The target is a jacalin-type lectin domain-containing protein from a Solirubrobacterales bacterium.

Target sequence: MTLLATSFAIAARALYVHDEGRLRYIGSSGSLLREEGVATGTLPGQLQVHFFYSGASTTIKASFTIRGNGWSLSGEGRGTLNNPNSASPSFRGPMSITSGTGRYAHAHGKGELFGVFYRRRHYALTVQTLGQLHY

Starting minibinder: MSELEEVRKLLTDLKKLIKSAFADDPDAADEIADRITRFILREFAEELEDSGDDNDDDVYEYLINRIRDWFGWIEDFGRRRR

Predicted complex (target, then binder):
């Protein structure tokens, strides 16, 4: 009895994650801003991010997808924009990984994101994520 | 330079904070601390190149404040895990 329960617990997978993303502005439509690029680090792949923001606040909401070979991970996050009128406004806040495919079909996770927009680089974006992924 | 010394001290302290946040997996802690440190140093070099010579003090103050934001980011992650 105990060995089976222990074996079940050992089969659960947990992974500390640090990812970096370097993204380019693709386009915008109303409150939607699209960025695409490459994620490197613990979960490397092609990265797509959609940002949504209200003109009434400095809150940014984001949805993202990372695609690797035979797998994907998707999630969402939010943050408050710091120094919004500067050349490189930044934001940080909570994020979660809510779905996946392939080996991450049952994945979930949570963490914190940190991002910087670079207005002088045609609205390029760098992001970092610290998190823990269960799959 | 006193500002450069402050940046170096803050980065050292940040690395310690990262290692503390991942203390239950020391190999992951070391790798993540190194990755974040390299990312930060690259971002600093790019910001210094973009700013030009006339605004060095302003750039260093900006970078110090950015590092404090990264402290908050790491602390938020540590808090969320508890």
């Amino acid at each position: 009895m105990t060995l089976l329960a222990t074996s079940f617990a050992i089969a659960a997978r947990a992974l500390y994650v640090h990812d970096e993303g370097r993204l380019r502005y693709i386009g915008s439509s109303g409150s939607l801003l699209r960025e695409e690029g490459v994620a490197t680090g613990t979960l490397p792949g092609q990265l797509q991010v959609h940002f949504f923001y209200s003109g009434a606040s400095t809150t940014i909401k984001a949805s993202f997808t990372i695609r690797g070979n035979g797998w994907s991970l998707s999630g969402e996050g939010r943050g408050t924009l710091n120094n919004p009128n500067s050349a490189s406004p930044s934001f940080r806040g909570p994020m979660s990984i809510t779905s996946g495919t392939g080996r991450y079909a049952h994945a979930h996770g949570k963490g914190e994101l940190f991002g910087v927009f670079y207005r002088r680089r045609h609205y390029a974006l760098t992001v970092q994520t610290l998190g823990q992924l269960h799959y | 330079m006193s500002e450069l010394e402050e940046v170096r001290k803050l980065l050292t302290d940040l690395k310690k904070l990262i290692k503390s946040a991942f203390a239950d997996d020391p190999d992951a802690a070391d790798e993540i601390a190194d990755r974040i440190t390299r990312f930060i140093l690259r971002e600093f070099a790019e910001e210094l190149e973009d700013s030009g010579d006339d605004n060095d003090d302003d750039v260093y103050e900006y970078l110090i404040n950015r590092i404090r934001d990264w402290f908050g980011w790491i602390e938020d992650f540590g808090r969320r895990r508890r």

All structures and binding outcomes here are computed predictions, with no experiment behind them.

## Variant 1

Tyr62→Glu + Ile74→Val, in the binder's third helix, increases predicted affinity. Tyr62 hydrogen-bonds to the target's Ser88, which Glu62 only grazes, and the smaller Val74 draws back from target Leu130. These thinner contacts do not explain the gain. The variant becomes the parent sequence.

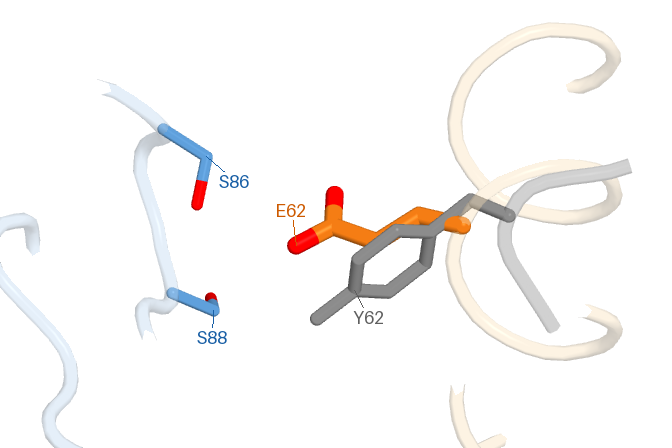
Tyr62→Glu near target Ser86 and Ser88, with the old side chain gray, the new one orange and target residues blue. The close-ups each come from a single predicted structure, whose polar contacts are dashed; the text follows the consensus of the predictions, so the two can differ.

## Variant 2

With Arg42→Gln + Arg66→His + Gly72→Glu, predicted affinity decreases, so the parent sequence stays. Position 42 trades a salt bridge with target Glu20 for a hydrogen bond to target Arg22. His66 bonds to target Ser88 but lacks arginine's packing against target Phe114 and Val116, while Glu72 reaches target Arg92. The lost bridge and packing may outweigh the additions.

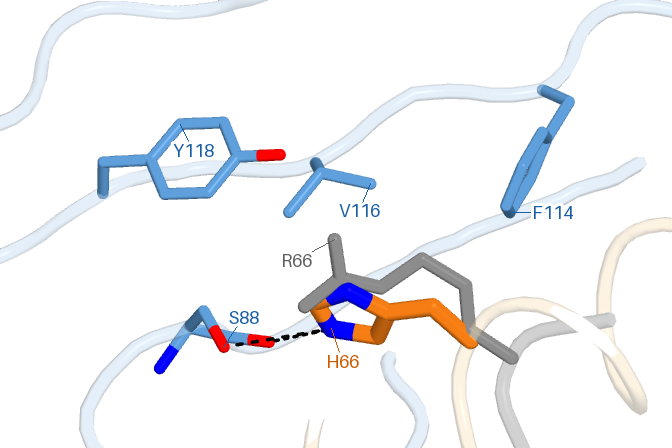
Arg66→His beside target Ser88, Phe114 and Val116.

## Variant 3

Glu43→Gln + Glu47→Gln decreases predicted affinity and is dropped. Gln43 hydrogen-bonds to the target's Tyr118 and Thr126 but loses the salt bridge to its Arg22, and Gln47 slips off that tyrosine. Removing negative charge from the binder's second helix probably suits this arginine-rich part of the target poorly.

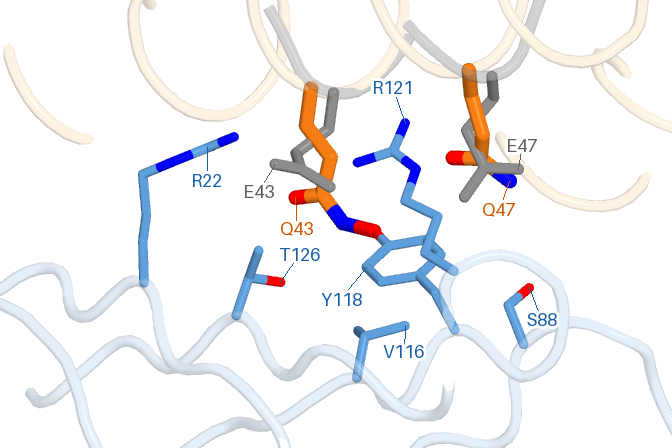
Glu43→Gln + Glu47→Gln near target Arg22, Tyr118, Arg121 and Thr126.

## Variant 4

Predicted affinity increases with Trp70→Arg + Gly72→Glu + Trp73→Met. Arg70 still lies against target Phe114 and adds a hydrogen bond to target Gln128. Met73 gives up tryptophan's bond to the backbone of target Glu112 but still covers the target's hydrophobic Leu113, Phe114 and Leu130. Glu72 meets target Arg92.

Flexible side chains may fit this strand surface better than bulky rings, though no single replacement can be credited. All three enter the parent sequence.

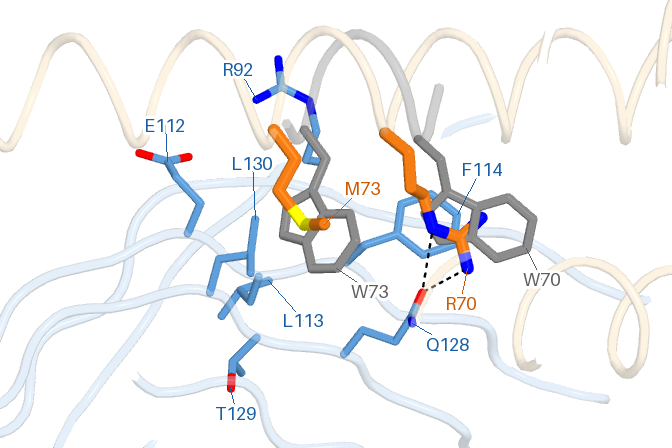
Trp70→Arg + Trp73→Met against target Glu112, Phe114, Gln128 and Leu130.

## Variant 5

Leu4→Lys + Arg35→Lys decreases predicted affinity and is not kept. Arg35 hydrogen-bonds to the target's His18 and Thr40 and pairs with its Glu20, whereas the shorter lysine only skims that area. Position 4 has no lasting target contact either way, so any effect there may come through the binder's fold.

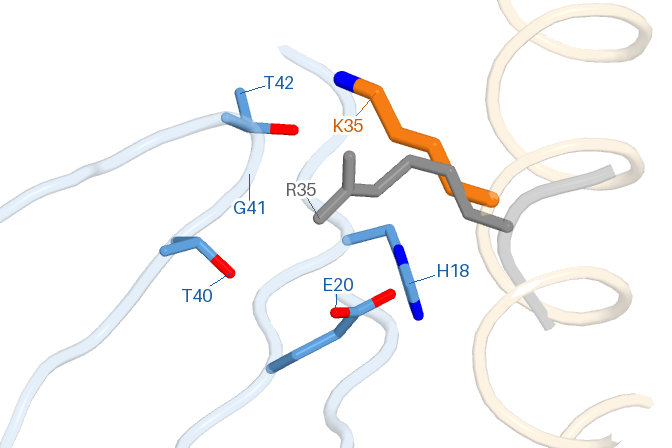
Arg35→Lys near target His18, Glu20 and Thr40.

## Variant 6

Predicted affinity decreases sharply for Arg66→Tyr + Met73→Leu, and the pair is discarded. In the parent sequence, both positions touch target Phe114, and Arg66 also bonds to target Ser88. A rigid ring and a branched side chain might fit poorly here, but the variant cannot be placed reliably enough to tell.

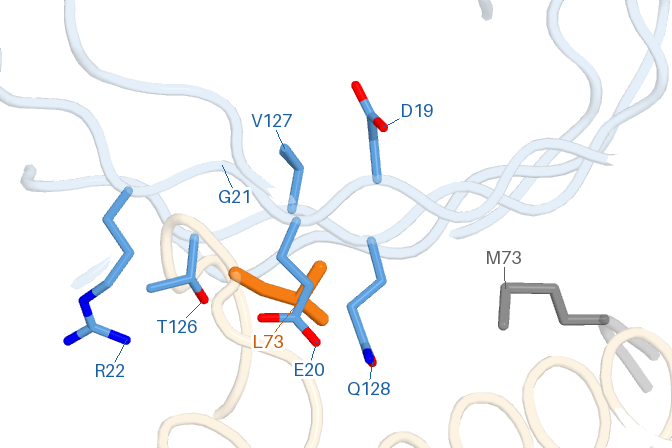
Met73→Leu laid onto the parent's pose, with target Glu20, Arg22, Thr126 and Gln128.

## Variant 7

Ile36→Lys + Glu47→Lys brings a decrease in predicted affinity. Ile36 rests against target His18 and Leu130, while Lys36 instead bonds to the target backbone and pairs with target Glu20. Lys47 stays against target Tyr118 with the charge reversed. The new polar contacts may not repay the lost hydrophobic packing or the cost of stripping water from lysine. Neither replacement is kept.

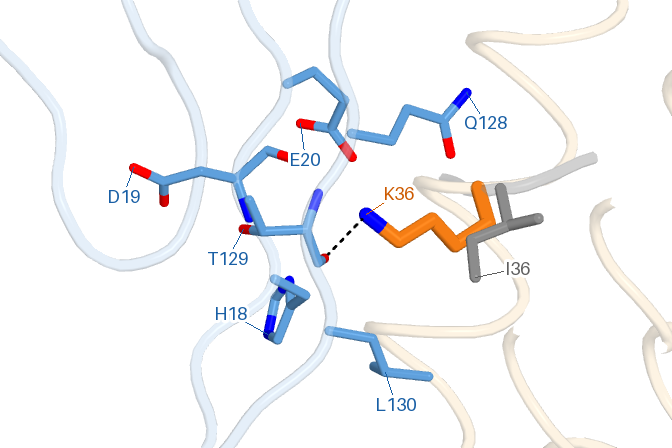
Ile36→Lys among target His18, Asp19, Glu20, Thr129 and Leu130.

## Variant 8

Ile36→Met + Asn65→Ser increases predicted affinity and joins the parent sequence. Met36 leaves target His18 but, unlike lysine, preserves hydrophobic contact with target Leu130. Position 65 makes no steady contact before or after. Elsewhere, binder Glu46 pairs with target Arg121, binder Glu62 bonds to target Asn83, and binder Met73 reaches target Gln128, suggesting that the interface settles better as a whole.

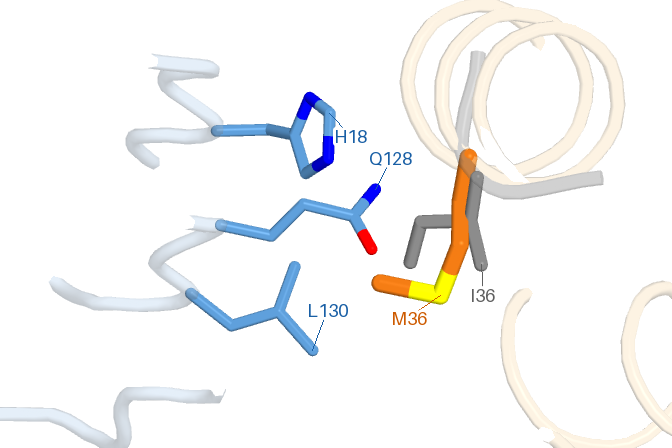
Ile36→Met beside target His18, Gln128 and Leu130.

## Variant 9

After Ile32→Val + Asp76→Met, predicted affinity decreases, and the parent sequence stands. Val32 keeps contact with target His18 and adds target Leu130. Met76 remains against target Glu112 but cannot form aspartate's salt bridge with target Arg92. That loss may contribute, as may binder Asp24 no longer packing against target Tyr16.

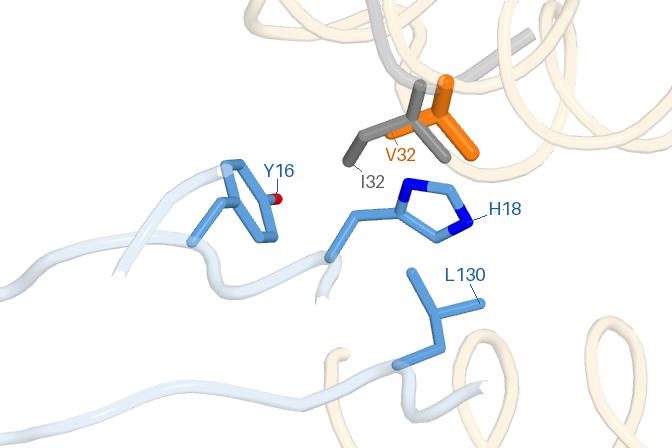
Ile32→Val near target Tyr16, His18 and Leu130.

## Variant 10

Arg66→His + Asp69→Gln + Asp76→Lys leaves predicted affinity about the same and is not adopted. This time His66 preserves arginine's contacts with target Ser88, Phe114 and Val116. Lys76 loses the bridge to target Arg92, while Gln69 adds a hydrogen bond to target Ser90 and packing against target Asn82. Gains and losses plausibly cancel.

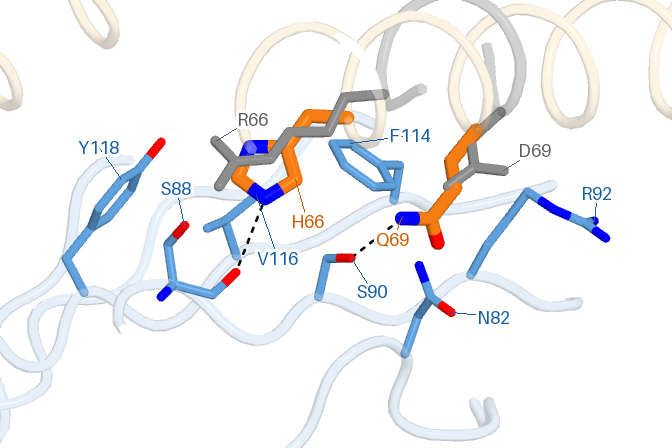
Arg66→His + Asp69→Gln with target Asn82, Ser88, Ser90 and Phe114.

## Variant 11

Predicted affinity holds steady with Arg35→Lys + Tyr60→Leu, so the parent sequence is retained. Position 60 has no stable target contact. Arg35 now only brushes target His18 and Glu20, as lysine does. This may explain the contrast with variant 5, where arginine had hydrogen bonds and a salt bridge to lose.

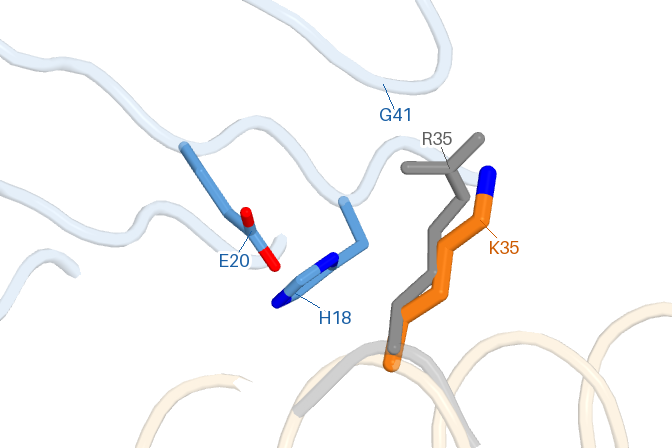
Arg35→Lys near target His18, Glu20 and Gly41.

## Variant 12

Ala28→Leu + Asp76→Lys decreases predicted affinity and is set aside. Lys76 turns a salt bridge with target Arg92 into a meeting of like charges. Leu28 touches target Tyr16 as alanine does, but binder Asp24 and Asp25 lose their hold on that ring. Variant 10 tolerates Lys76, so either its partners there compensate or the bulkier Leu28 causes trouble here.

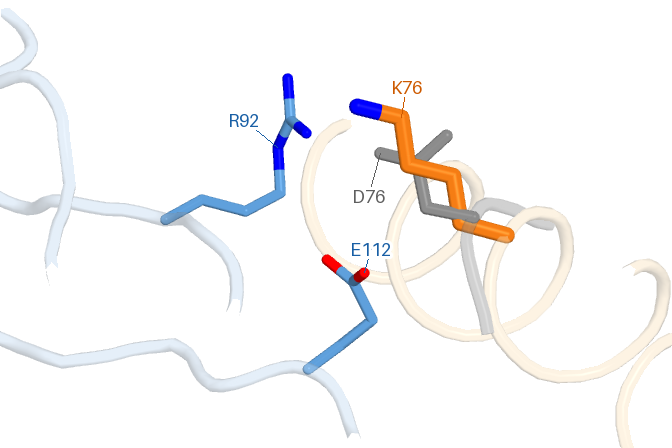
Asp76→Lys beside target Arg92 and Glu112.

## Variant 13

With Phe39→Lys + Arg70→Trp, predicted affinity decreases. Phe39 spans the target's Glu20, Thr126 and Gln128. Lysine pairs with that glutamate and bonds to target Thr40 but abandons the rest. Trp70 keeps target Phe114 yet loses the hydrogen bond to target Gln128. Both replacements thus withdraw from the same glutamine, a possible cause of the decline, and neither is carried forward.

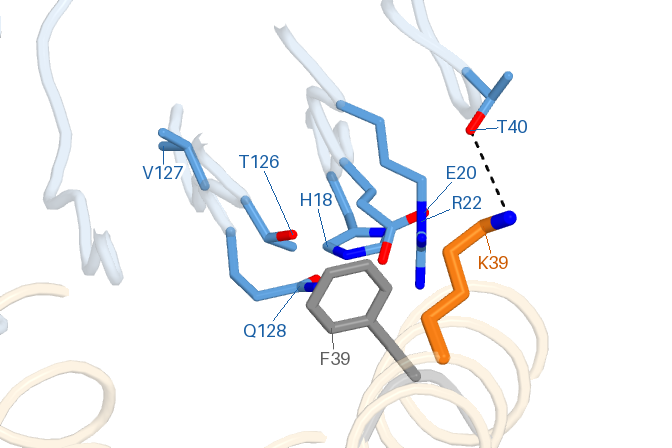
Phe39→Lys among target Glu20, Thr40, Thr126 and Gln128.

## Variant 14

Asp24→Ile + Arg42→Tyr + Asp76→Tyr produces a large decrease in predicted affinity and is dropped. In the parent sequence, Asp24 hydrogen-bonds to target Tyr16, Arg42 lies against target Arg22, and Asp76 pairs with target Arg92. Losing the aspartates' polar contacts may matter, but the modelled placement is too uncertain to show what replaces them.

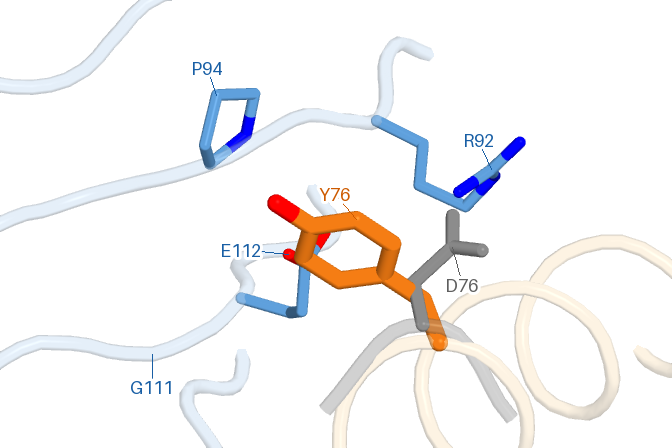
Asp76→Tyr laid onto the parent's pose, near target Arg92, Pro94 and Glu112.

## Variant 15

Predicted affinity decreases steeply with Phe22→Tyr + Phe77→Thr + Arg80→Gln, leaving the parent sequence in place. Both phenylalanines originally touch target Tyr16, Phe77 also covers target Leu130, Gly131 and Gln132, and Arg80 pairs with target Glu112. No dependable binding arrangement emerges, so the lost ring at 77 and charge at 80 are only suspects.

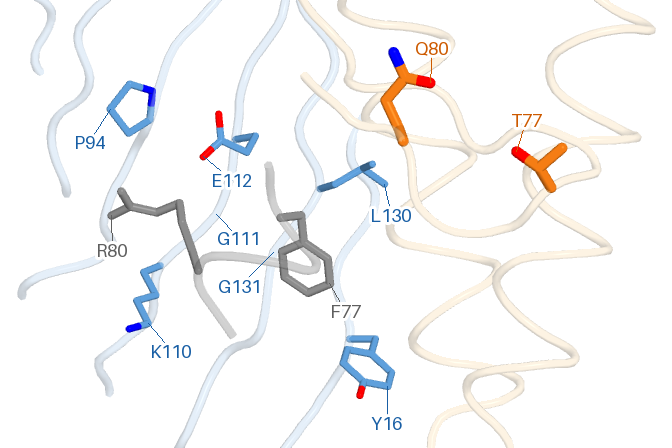
Phe77→Thr + Arg80→Gln laid onto the parent's pose, near target Tyr16, Glu112 and Leu130.

## Variant 16

Phe22→Val + Arg81→Tyr leaves predicted affinity essentially unchanged and is not taken up. Val22 still reaches target Tyr16, suggesting that a ring is dispensable at 22. Tyr81 gives up arginine's hydrogen bond and packing with that tyrosine and settles against target Lys110, Gly111 and Glu112, apparently an even trade.

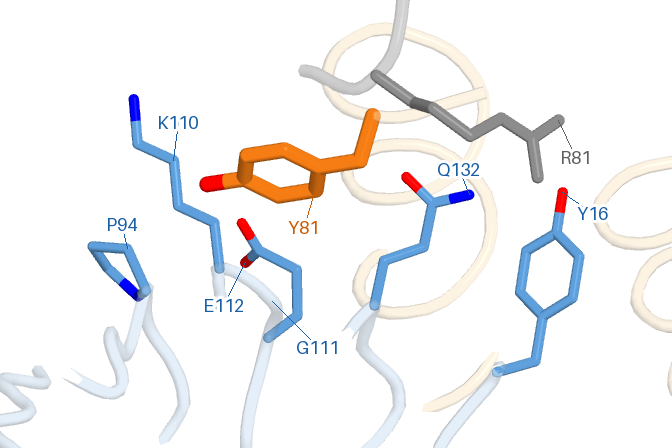
Arg81→Tyr with target Tyr16, Lys110, Gly111 and Glu112.

## Variant 17

Arg70→Lys + Met73→Trp decreases predicted affinity and is not kept. Lys70 stays on target Phe114 but loses the bond to target Gln128. Trp73 retains methionine's contacts and adds hydrogen bonds to the target backbone, yet binder Val74 leaves target Leu130 and binder Glu62 lets go of target Asn83. The larger ring may gain its contacts at other residues' expense.

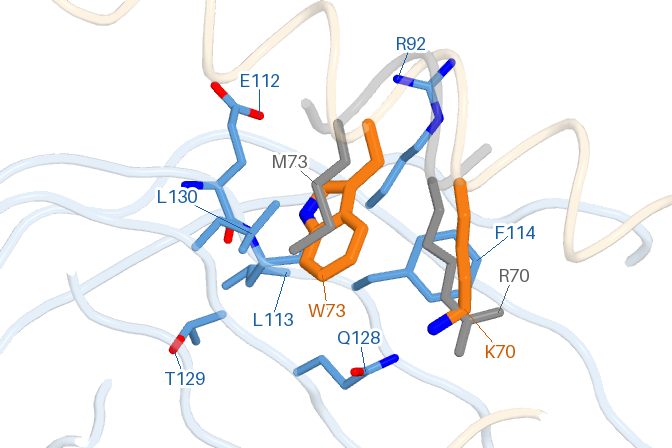
Arg70→Lys + Met73→Trp against target Glu112, Leu113, Phe114 and Gln128.

## What the target wants

The best design is variant 8, with predicted affinity far above the start. It carries Ile36→Met + Tyr62→Glu + Asn65→Ser + Trp70→Arg + Gly72→Glu + Trp73→Met + Ile74→Val.

Final sequence: MSELEEVRKLLTDLKKLIKSAFADDPDAADEIADRMTRFILREFAEELEDSGDDNDDDVYEELISRIRDRFEMVEDFGRRRR

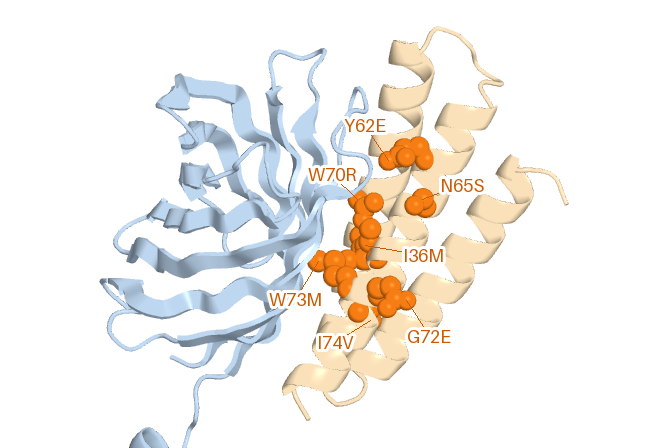
The final complex, with the target pale blue, the binder pale orange and side chains that differ from the start as orange spheres.

Because replacements come in groups, lessons about single positions are inferences. The predictions favor a hydrophobic center, with binder Met36, Met73, Val74 and Phe77 around target Leu130, and binder Phe39 across target Thr126 and Gln128. Beside target Phe114, they favor side chains that both pack and hydrogen-bond, as binder Arg66 does with target Ser88 and binder Arg70 with target Gln128.

Around the rim, they favor complementary charge: acids on the binder's second helix facing target Arg22 and Arg121, binder Asp76 facing target Arg92, and binder Arg80 facing target Glu112. The binder's Asp24 and Asp25 appear best left against target Tyr16, while its positions 22, 35, 60 and 81 accept some change.

The predictions argue against combinations that put lysine at binder positions 36 or 39, restore tryptophan at 70 or 73, neutralize the second helix's acids or shrink Phe77. They also disfavor pairing Tyr66 with Leu73 in the binder, and swapping its charged residues at 24, 42 and 76 together for bulky neutral ones.